# Nanobody substitutions against a Bordetella hinzii Arm DNA-binding domain-containing protein

Target sequence: MPIQVVPLTDARCRRAAFKLGGKNKLPDGGGLYLELKPNGSKTWRMRYVRPSTGKESTLTFGNYPAVSLAAAREKRAEAERKIAAGQDPDLKAAAPPPPPPPATTACRRTPSR

Starting nanobody (VHH) sequence: EVQLVESGGGLVQPGGSLRLSCAASGSISGVKFMAWYRQAPGKGRELVAGITSEGTTRYADSVKGRFTISRDNAKNTLYLQMNSLRPEDTAVYYCAFLMYSSRAGYLAFYWGQGTLVTVSS

Folding the sequences together gives this model.
């Protein structure tokens, strides 16, 4: 049976609540899901395969709403790029990446300036 | 569905060479990363060598300069040339292809059954 994931909406993320004995991992696609916890918190998680070991693992991207649906999707896409390149996506397990140059701030224009 | 079959393992003396092969059946058009893993007795599985769909290679530090990963796209076959073998290389070697799994909904590995390599005096 193929898994067909209907992507989440912000409204769905906002209204979702933990259900004892129910579905508490709401998938968005690509292994990304919103985990609903009994204490009411909602945590972005991503299932993936760790290239260094070949074993399934899970990333945590932070809690909704501080991490928006859009931001979680950006984090999922970045992790996917690393995994497809054979690199572990978490910062603790991989060799330290070189720091990005600060010049990229020029690409995010504020219109008033 | 993809099936992977490894071959080429065996007993070899230190300093010797072996060439492992991994033949894939089924569609591999979506593969992102192809790799050899190994698992020694009592140890966890570790990446030995990998190659991306673009051809970029990666190697564990313990095998750099001794092992070479390559592929033959016409035959859907992944290779591992192992030179200057050491007793520490003794392990079951597994072929793995990373690709999107519609059943799982994310990138996942398809695994072979493994081939034993023994390096012993």
């Amino acid at each position: 049976m193929p898994i067909q994931v209907v992507p989440l909406t912000d409204a769905r993320c906002r209204r979702a609540a933990f259900k004892l004995g129910g579905k508490n991992k709401l998938p968005d696609g690509g292994g990304l899901y919103l985990e609903l916890k009994p204490n009411g918190s909602k945590t972005w998680r991503m299932r993936y395969v760790r290239p260094s070991t070949g074993k399934e693992s899970t990333l945590t991207f932070g809690n909704y709403p501080a991490v928006s649906l859009a931001a979680a999707r950006e984090k999922r896409a970045e992790a996917e790029r690393k995994i497809a390149a054979g690199q572990d996506p978490d910062l603790k397990a991989a060799a330290p990446p070189p720091p990005p140059p600060p010049a990229t701030t020029a690409c995010r224009r504020t219109p008033s300036r | 569905e993809v099936q992977l079959v490894e071959s080429g393992g065996g007993l070899v003396q230190p300093g010797g060479s072996l060439r492992l092969s991994c033949a894939a059946s089924g569609s591999i058009s979506g593969v992102k990363f192809m790799a050899w893993y190994r698992q020694a007795p009592g140890k966890g599985r570790e990446l030995v060598a990998g190659i991306t769909s673009e051809g970029t290679t990666r190697y564990a530090d313990s095998v750099k300069g001794r092992f070479t990963i390559s592929r033959d796209n016409a035959k859907n076959t992944l290779y591992l040339q192992m030179n200057s073998l050491r007793p520490e290389d003794t392990a079951v070697y597994y072929c793995a292809f990373l690709m999107y799994s519609s059943r799982a909904g994310y990138l996942a590995f398809y695994w072979g059954q493994g081939t034993l390599v023994t390096v012993s005096s």

The site on this Arm DNA-binding domain-containing protein has three main parts. The target's helix around I83 to A85, with the following G86, meets binder K32, F33, T52, R58 and L98. The target's strands and connecting loop from R47 to E56 meet CDR3 and framework residues Y37, L47 and W111. The target loop at G30 and G31 meets binder G105 and Y106.

Residues are numbered sequentially along each chain, not by an antibody scheme. All structures and binding changes here are computational predictions rather than experimental observations. Each variant is made from the best design so far, called the incumbent.

## 1. L98I

With L98I, the binder is predicted to hold the target about as tightly as before. In CDR3, L98 rests against target I83, which isoleucine only grazes. The pose shifts: binder Y106 gains contact with target G29 and R76, and binder L107 with target E80. Meanwhile, binder T52 and R58 lose their packing, and binder S102 loses a backbone hydrogen bond to target I3. Gains and losses may cancel, and the starting design remains the incumbent.

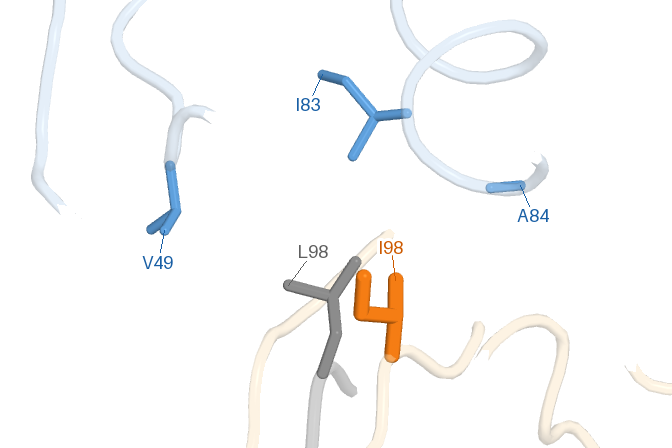
L98I beside target V49, I83 and A84, with the old side chain in gray, the new one in orange and target residues in blue. Throughout, dashed lines are the polar contacts of just the one model drawn; the text follows the consensus of the predictions, so the two can differ.

## 2. T52Q

Following T52Q, the modelled complex is less stable. Binder T52, in CDR2, lies against target A85 at the end of the helix. The variant cannot be placed reliably on the target, but a longer side chain plausibly fits this close approach poorly. T52 stays.

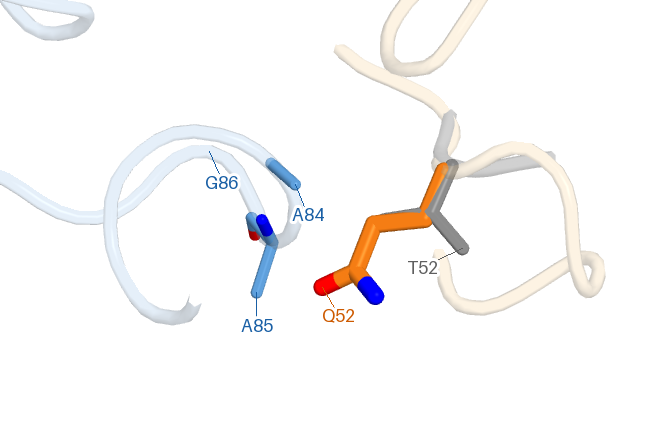
T52Q near target A84, A85 and G86, with the variant laid onto the incumbent's pose.

## 3. R103G

In this binder, R103G sharply reduces predicted binding. R103 in CDR3 only brushes target M1 and I3, so its contacts do not explain so large a loss. Glycine may make the loop too flexible, though there is no dependable pose to check this against. R103 is kept.

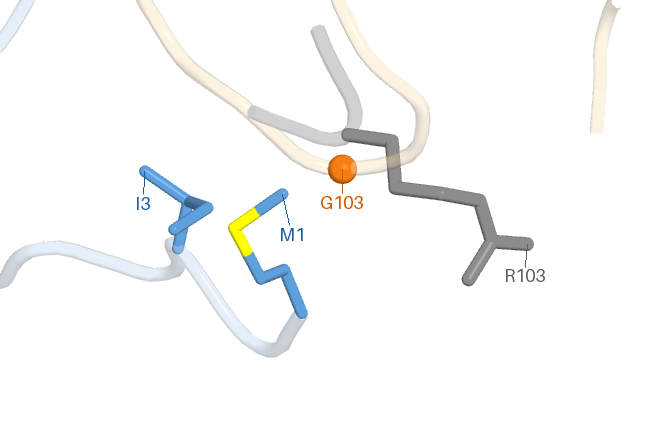
R103G with target M1 and I3.

## 4. F109T

If F109T is made, the incumbent is expected to remain the better binder, so F109 stays. This CDR3 residue covers target V49 and G54, and the variant's placement is uncertain. Threonine is probably too short and polar to cover that nonpolar strand surface.

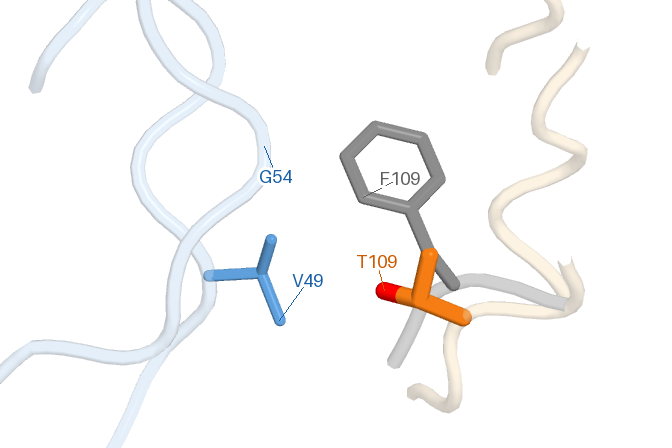
F109T near target V49 and G54, with the variant superposed on the incumbent's pose.

## 5. Y106E

Y106E likely makes the nanobody a looser binder than the incumbent, according to the prediction. In CDR3, Y106 lies against target G30, G31, R47 and Y48 and forms a hydrogen bond with target E56. No clear pose emerges for the variant. Glutamate removes the ring and would bring a negative charge toward that acidic partner, either of which could hurt. The substitution is dropped.

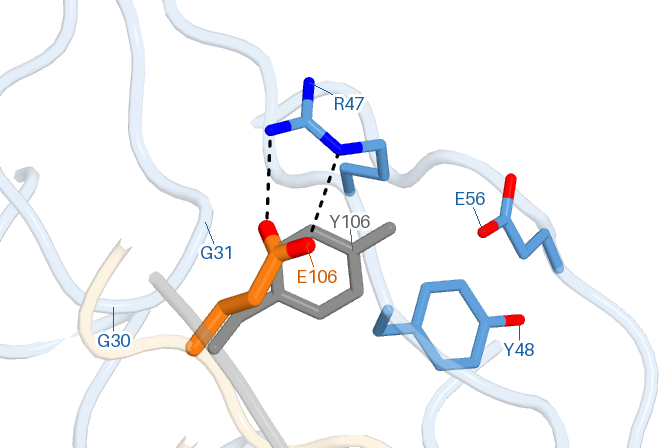
Y106E among target G30, G31, R47, Y48 and E56.

## 6. L98H and A108P

Comparing L98H plus A108P with the incumbent, predicted binding strongly favors the incumbent. Binder L98 contacts target I83, while binder A108, also in CDR3, only skims target V49. The variant has no reliable placement. Histidine may suit the nonpolar contact poorly, and proline may distort the loop, but their effects cannot be separated. Neither is kept.

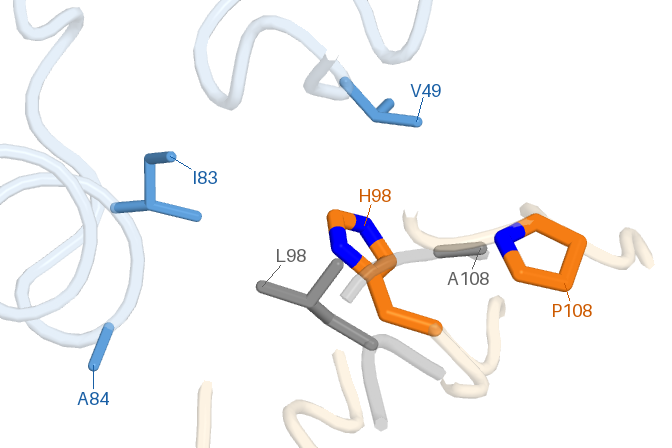
L98H and A108P with target V49, I83 and A84.

## 7. Y106R

With Y106R, the binder is predicted to grip the target more tightly. Arginine keeps the packing against target G30, G31 and R47, gives up target Y48, and replaces the hydrogen bond to target E56 with a salt bridge. Binder L107 also gains contact with target E80.

Charge pairing is a likely reason, since glutamate at this position does worse than tyrosine and arginine does better. Arginine's long chain can lie along the surface while its positive tip reaches the carboxylate. This variant becomes the incumbent.

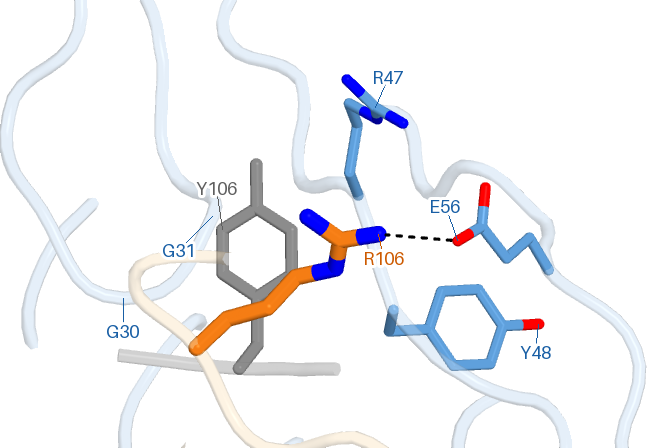
Y106R among target G30, G31, R47, Y48 and E56.

## 8. T52E

Following T52E, the computed complex is far less stable, and no trustworthy pose is found. Like glutamine, glutamate is longer than the binder threonine that sits against target A85. Its charge may add a penalty near the helix's C-terminal end, where backbone carbonyls point outward. T52 is retained.

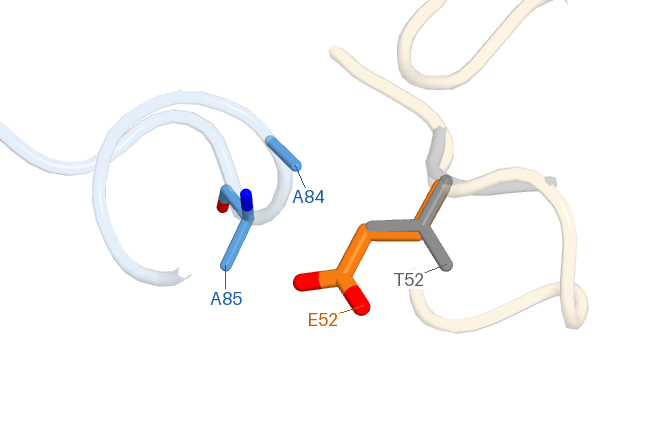
T52E near target A84 and A85, with the variant laid onto the incumbent's pose.

## 9. R58H

In this binder, R58H greatly weakens predicted binding. R58 in CDR2 donates a hydrogen bond to the backbone of target G86, whereas histidine makes no lasting contact with the target. The shorter, mostly neutral side chain probably cannot reach the carbonyl. The incumbent stands.

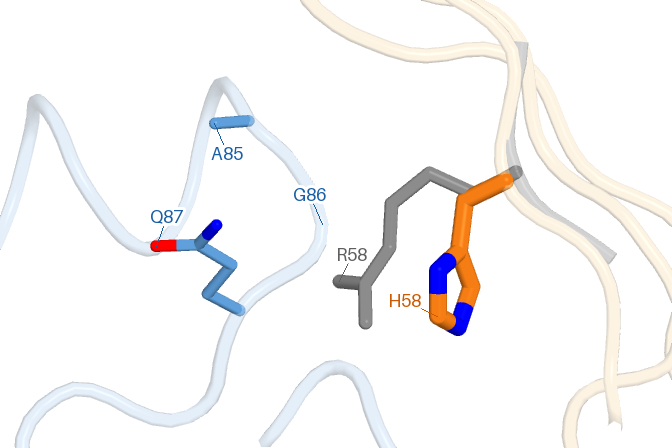
R58H with target A85, G86 and Q87.

## 10. L98R

If L98R goes ahead, the incumbent is expected to be the better binder by far. Binder L98 makes a hydrophobic contact with target I83, and the arginine variant settles into no convincing pose. A long, charged side chain is probably costly to bury here. L98 stays.

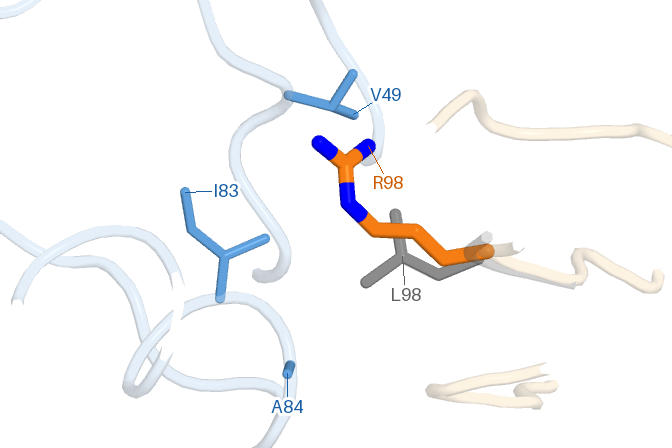
L98R near target V49, I83 and A84, with the variant superposed on the incumbent's pose.

## 11. R58A and L98F

R58A with L98F is predicted to make the nanobody a much looser binder than the incumbent. Alanine removes the binder side chain that bonds to the backbone of target G86, and phenylalanine adds bulk where leucine meets target I83. The pose is uncertain, and either change or both could be responsible. Both are discarded.

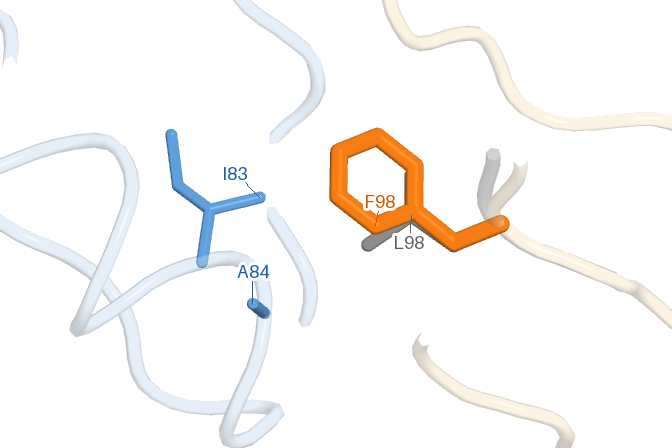
L98F near target I83 and A84, with the variant laid onto the incumbent's pose.

## 12. L107A

Between L107A and the incumbent, a large advantage in computed binding goes to the incumbent. L107 in CDR3 leans on target E80 in the helix; even a charged residue offers methylene groups for packing. Alanine probably falls short of that surface, although the variant cannot be positioned with confidence. L107 is kept.

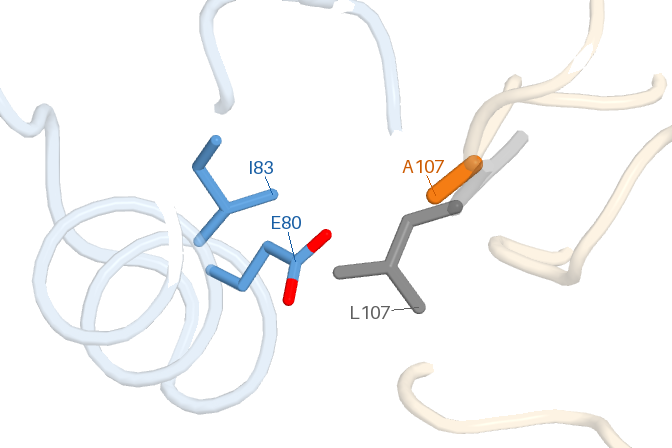
L107A with target E80 and I83.

## 13. G105N

With G105N, the binder appears in the model to bind about as tightly as the incumbent. Glycine and asparagine at this CDR3 position make the same main-chain hydrogen bond to the backbone of target G30. That bond needs no side-chain atoms, which may explain the tie. The incumbent keeps G105.

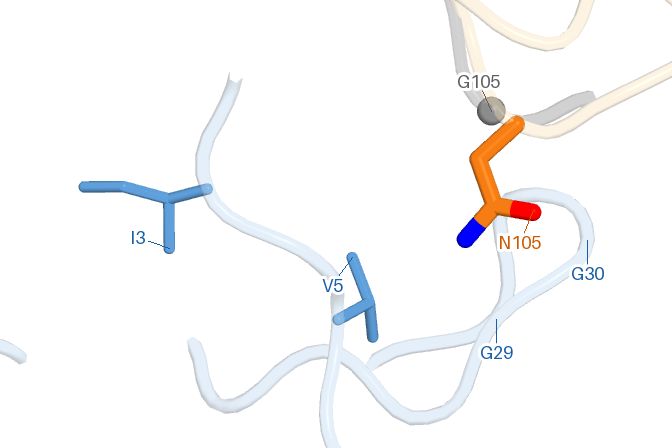
G105N with target I3, V5, G29 and G30.

## 14. F109L

Following F109L, the modelled complex is more stable. Leucine covers target V49 and G54 as phenylalanine does, while binder L107 moves its contact from target E80 to the nonpolar I83. Leucine may keep the hydrophobic coverage that threonine lacks while letting CDR3 settle better than a ring does. The new incumbent carries Y106R and F109L.

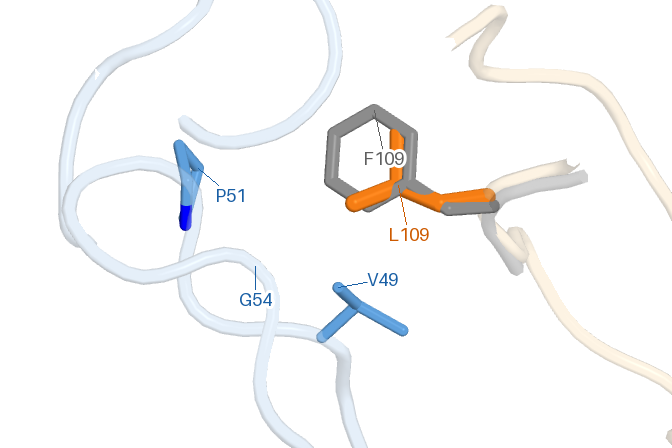
F109L with target V49, P51 and G54.

## 15. L109Y

In this binder, L109Y cuts predicted binding severely. Tyrosine still lies against target V49 and G54, and binder L107 regains contact with target E80, so the contacts alone do not explain the drop. The ring may fit less well, and its hydroxyl may be costly to shield from water. L109 stays.

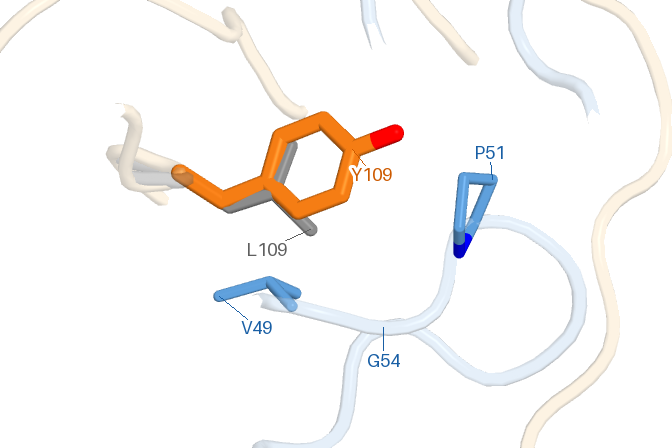
L109Y with target V49, P51 and G54.

## 16. G105E

If G105E is introduced, the incumbent is expected to remain much the stronger binder. The backbone hydrogen bond to target G30 disappears, and the binder takes a different pose in which glutamate only grazes target G31 and R47. Since asparagine is tolerated here, glutamate's charge or length is a likelier cause than the loss of glycine itself. The substitution is dropped.

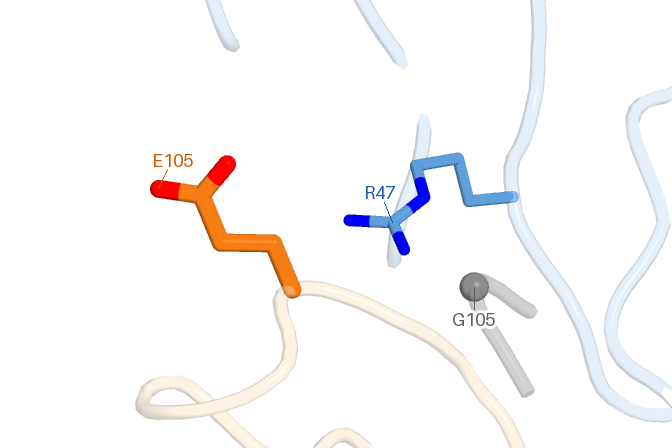
G105E near target R47, with the earlier binder laid onto the new pose.

## 17. L98S

L98S likely makes the nanobody far looser in its predicted binding than the incumbent. Serine is small and polar, so it presumably cannot replace leucine's hydrophobic contact with target I83, though the variant's pose is unresolved. L98 is retained.

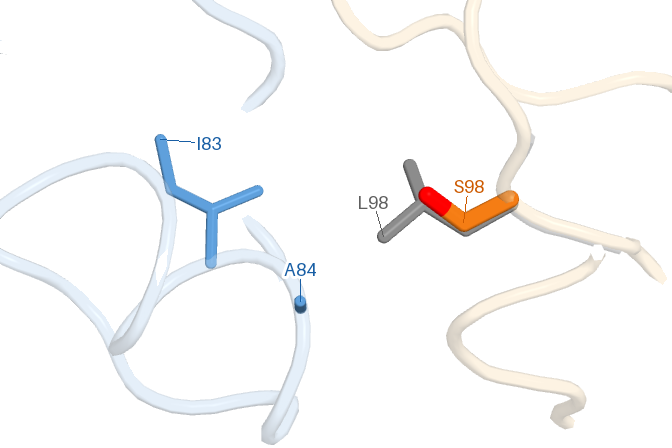
L98S with target I83 and A84.

## 18. M34K and A104L

Comparing M34K plus A104L with the incumbent, the advantage in predicted binding goes to the variant. Binder position 34, in CDR1, has no persistent target contact before or after. In CDR3, A104 has none either, and L104 only brushes target E56. The pose shifts, and binder L107 picks up contact with target E80.

These contacts do little to explain the gain, which may come indirectly from loop shape. Neither substitution can be credited alone, and both pass into the new incumbent.

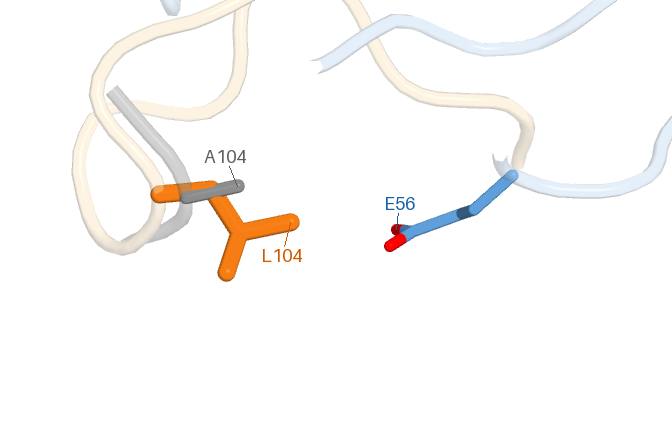
A104L near target E56, with the earlier binder laid onto the new pose.

## 19. S102P

With S102P, the binder is predicted to hold the target about as tightly as before. In the incumbent, S102 of CDR3 has no consistent target contact, and proline makes only glancing contact with target P2 and I3. The loop seems to accept the stiffer residue without benefit, so S102 stays.

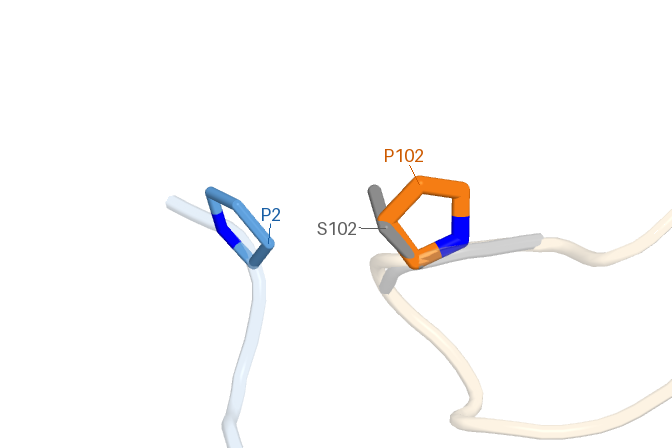
S102P with target P2.

## The resulting design

The best design carries M34K, A104L, Y106R and F109L. It is predicted to bind far better than the starting nanobody, and its interface is modelled with confidence.

Final sequence: EVQLVESGGGLVQPGGSLRLSCAASGSISGVKFKAWYRQAPGKGRELVAGITSEGTTRYADSVKGRFTISRDNAKNTLYLQMNSLRPEDTAVYYCAFLMYSSRLGRLALYWGQGTLVTVSS

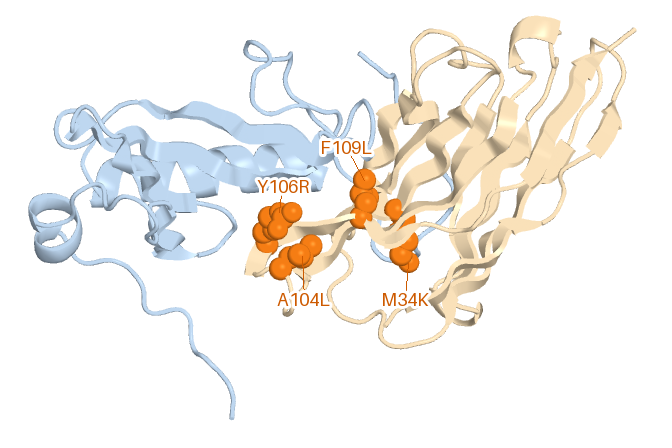
The whole final complex, with the target in pale blue, the binder in pale orange and the side chains from M34K, A104L, Y106R and F109L as orange spheres.

## What this target wants from a binder

Along the target's strands, the predictions favor arginine at binder position 106, paired with target E56, and leucine at binder position 109, over target V49 and G54. Binder G105 bonds to the backbone of target G30, and asparagine can do the same. Framework residues Y37, L47 and W111 hold the target's P51 to G54 stretch, although no variant tests them.

At the target helix, the predictions favor leucines at binder positions 98 and 107, with isoleucine an even trade at 98. They also favor compact binder T52 against target A85, and long, positive binder R58, which in the final design bonds to the backbone of target A85 and lies against target G86 and Q87. Binder K32 and F33 add untested contacts here.

On the binder, the predictions argue against glutamate at 52, 105 or 106, glutamine at 52, serine or arginine at 98, shorter side chains at 58 or 107, and threonine or an aromatic ring at 109. Positions with little direct contact also deserve care: R103G is very costly in the model, while M34K and A104L together improve predicted binding.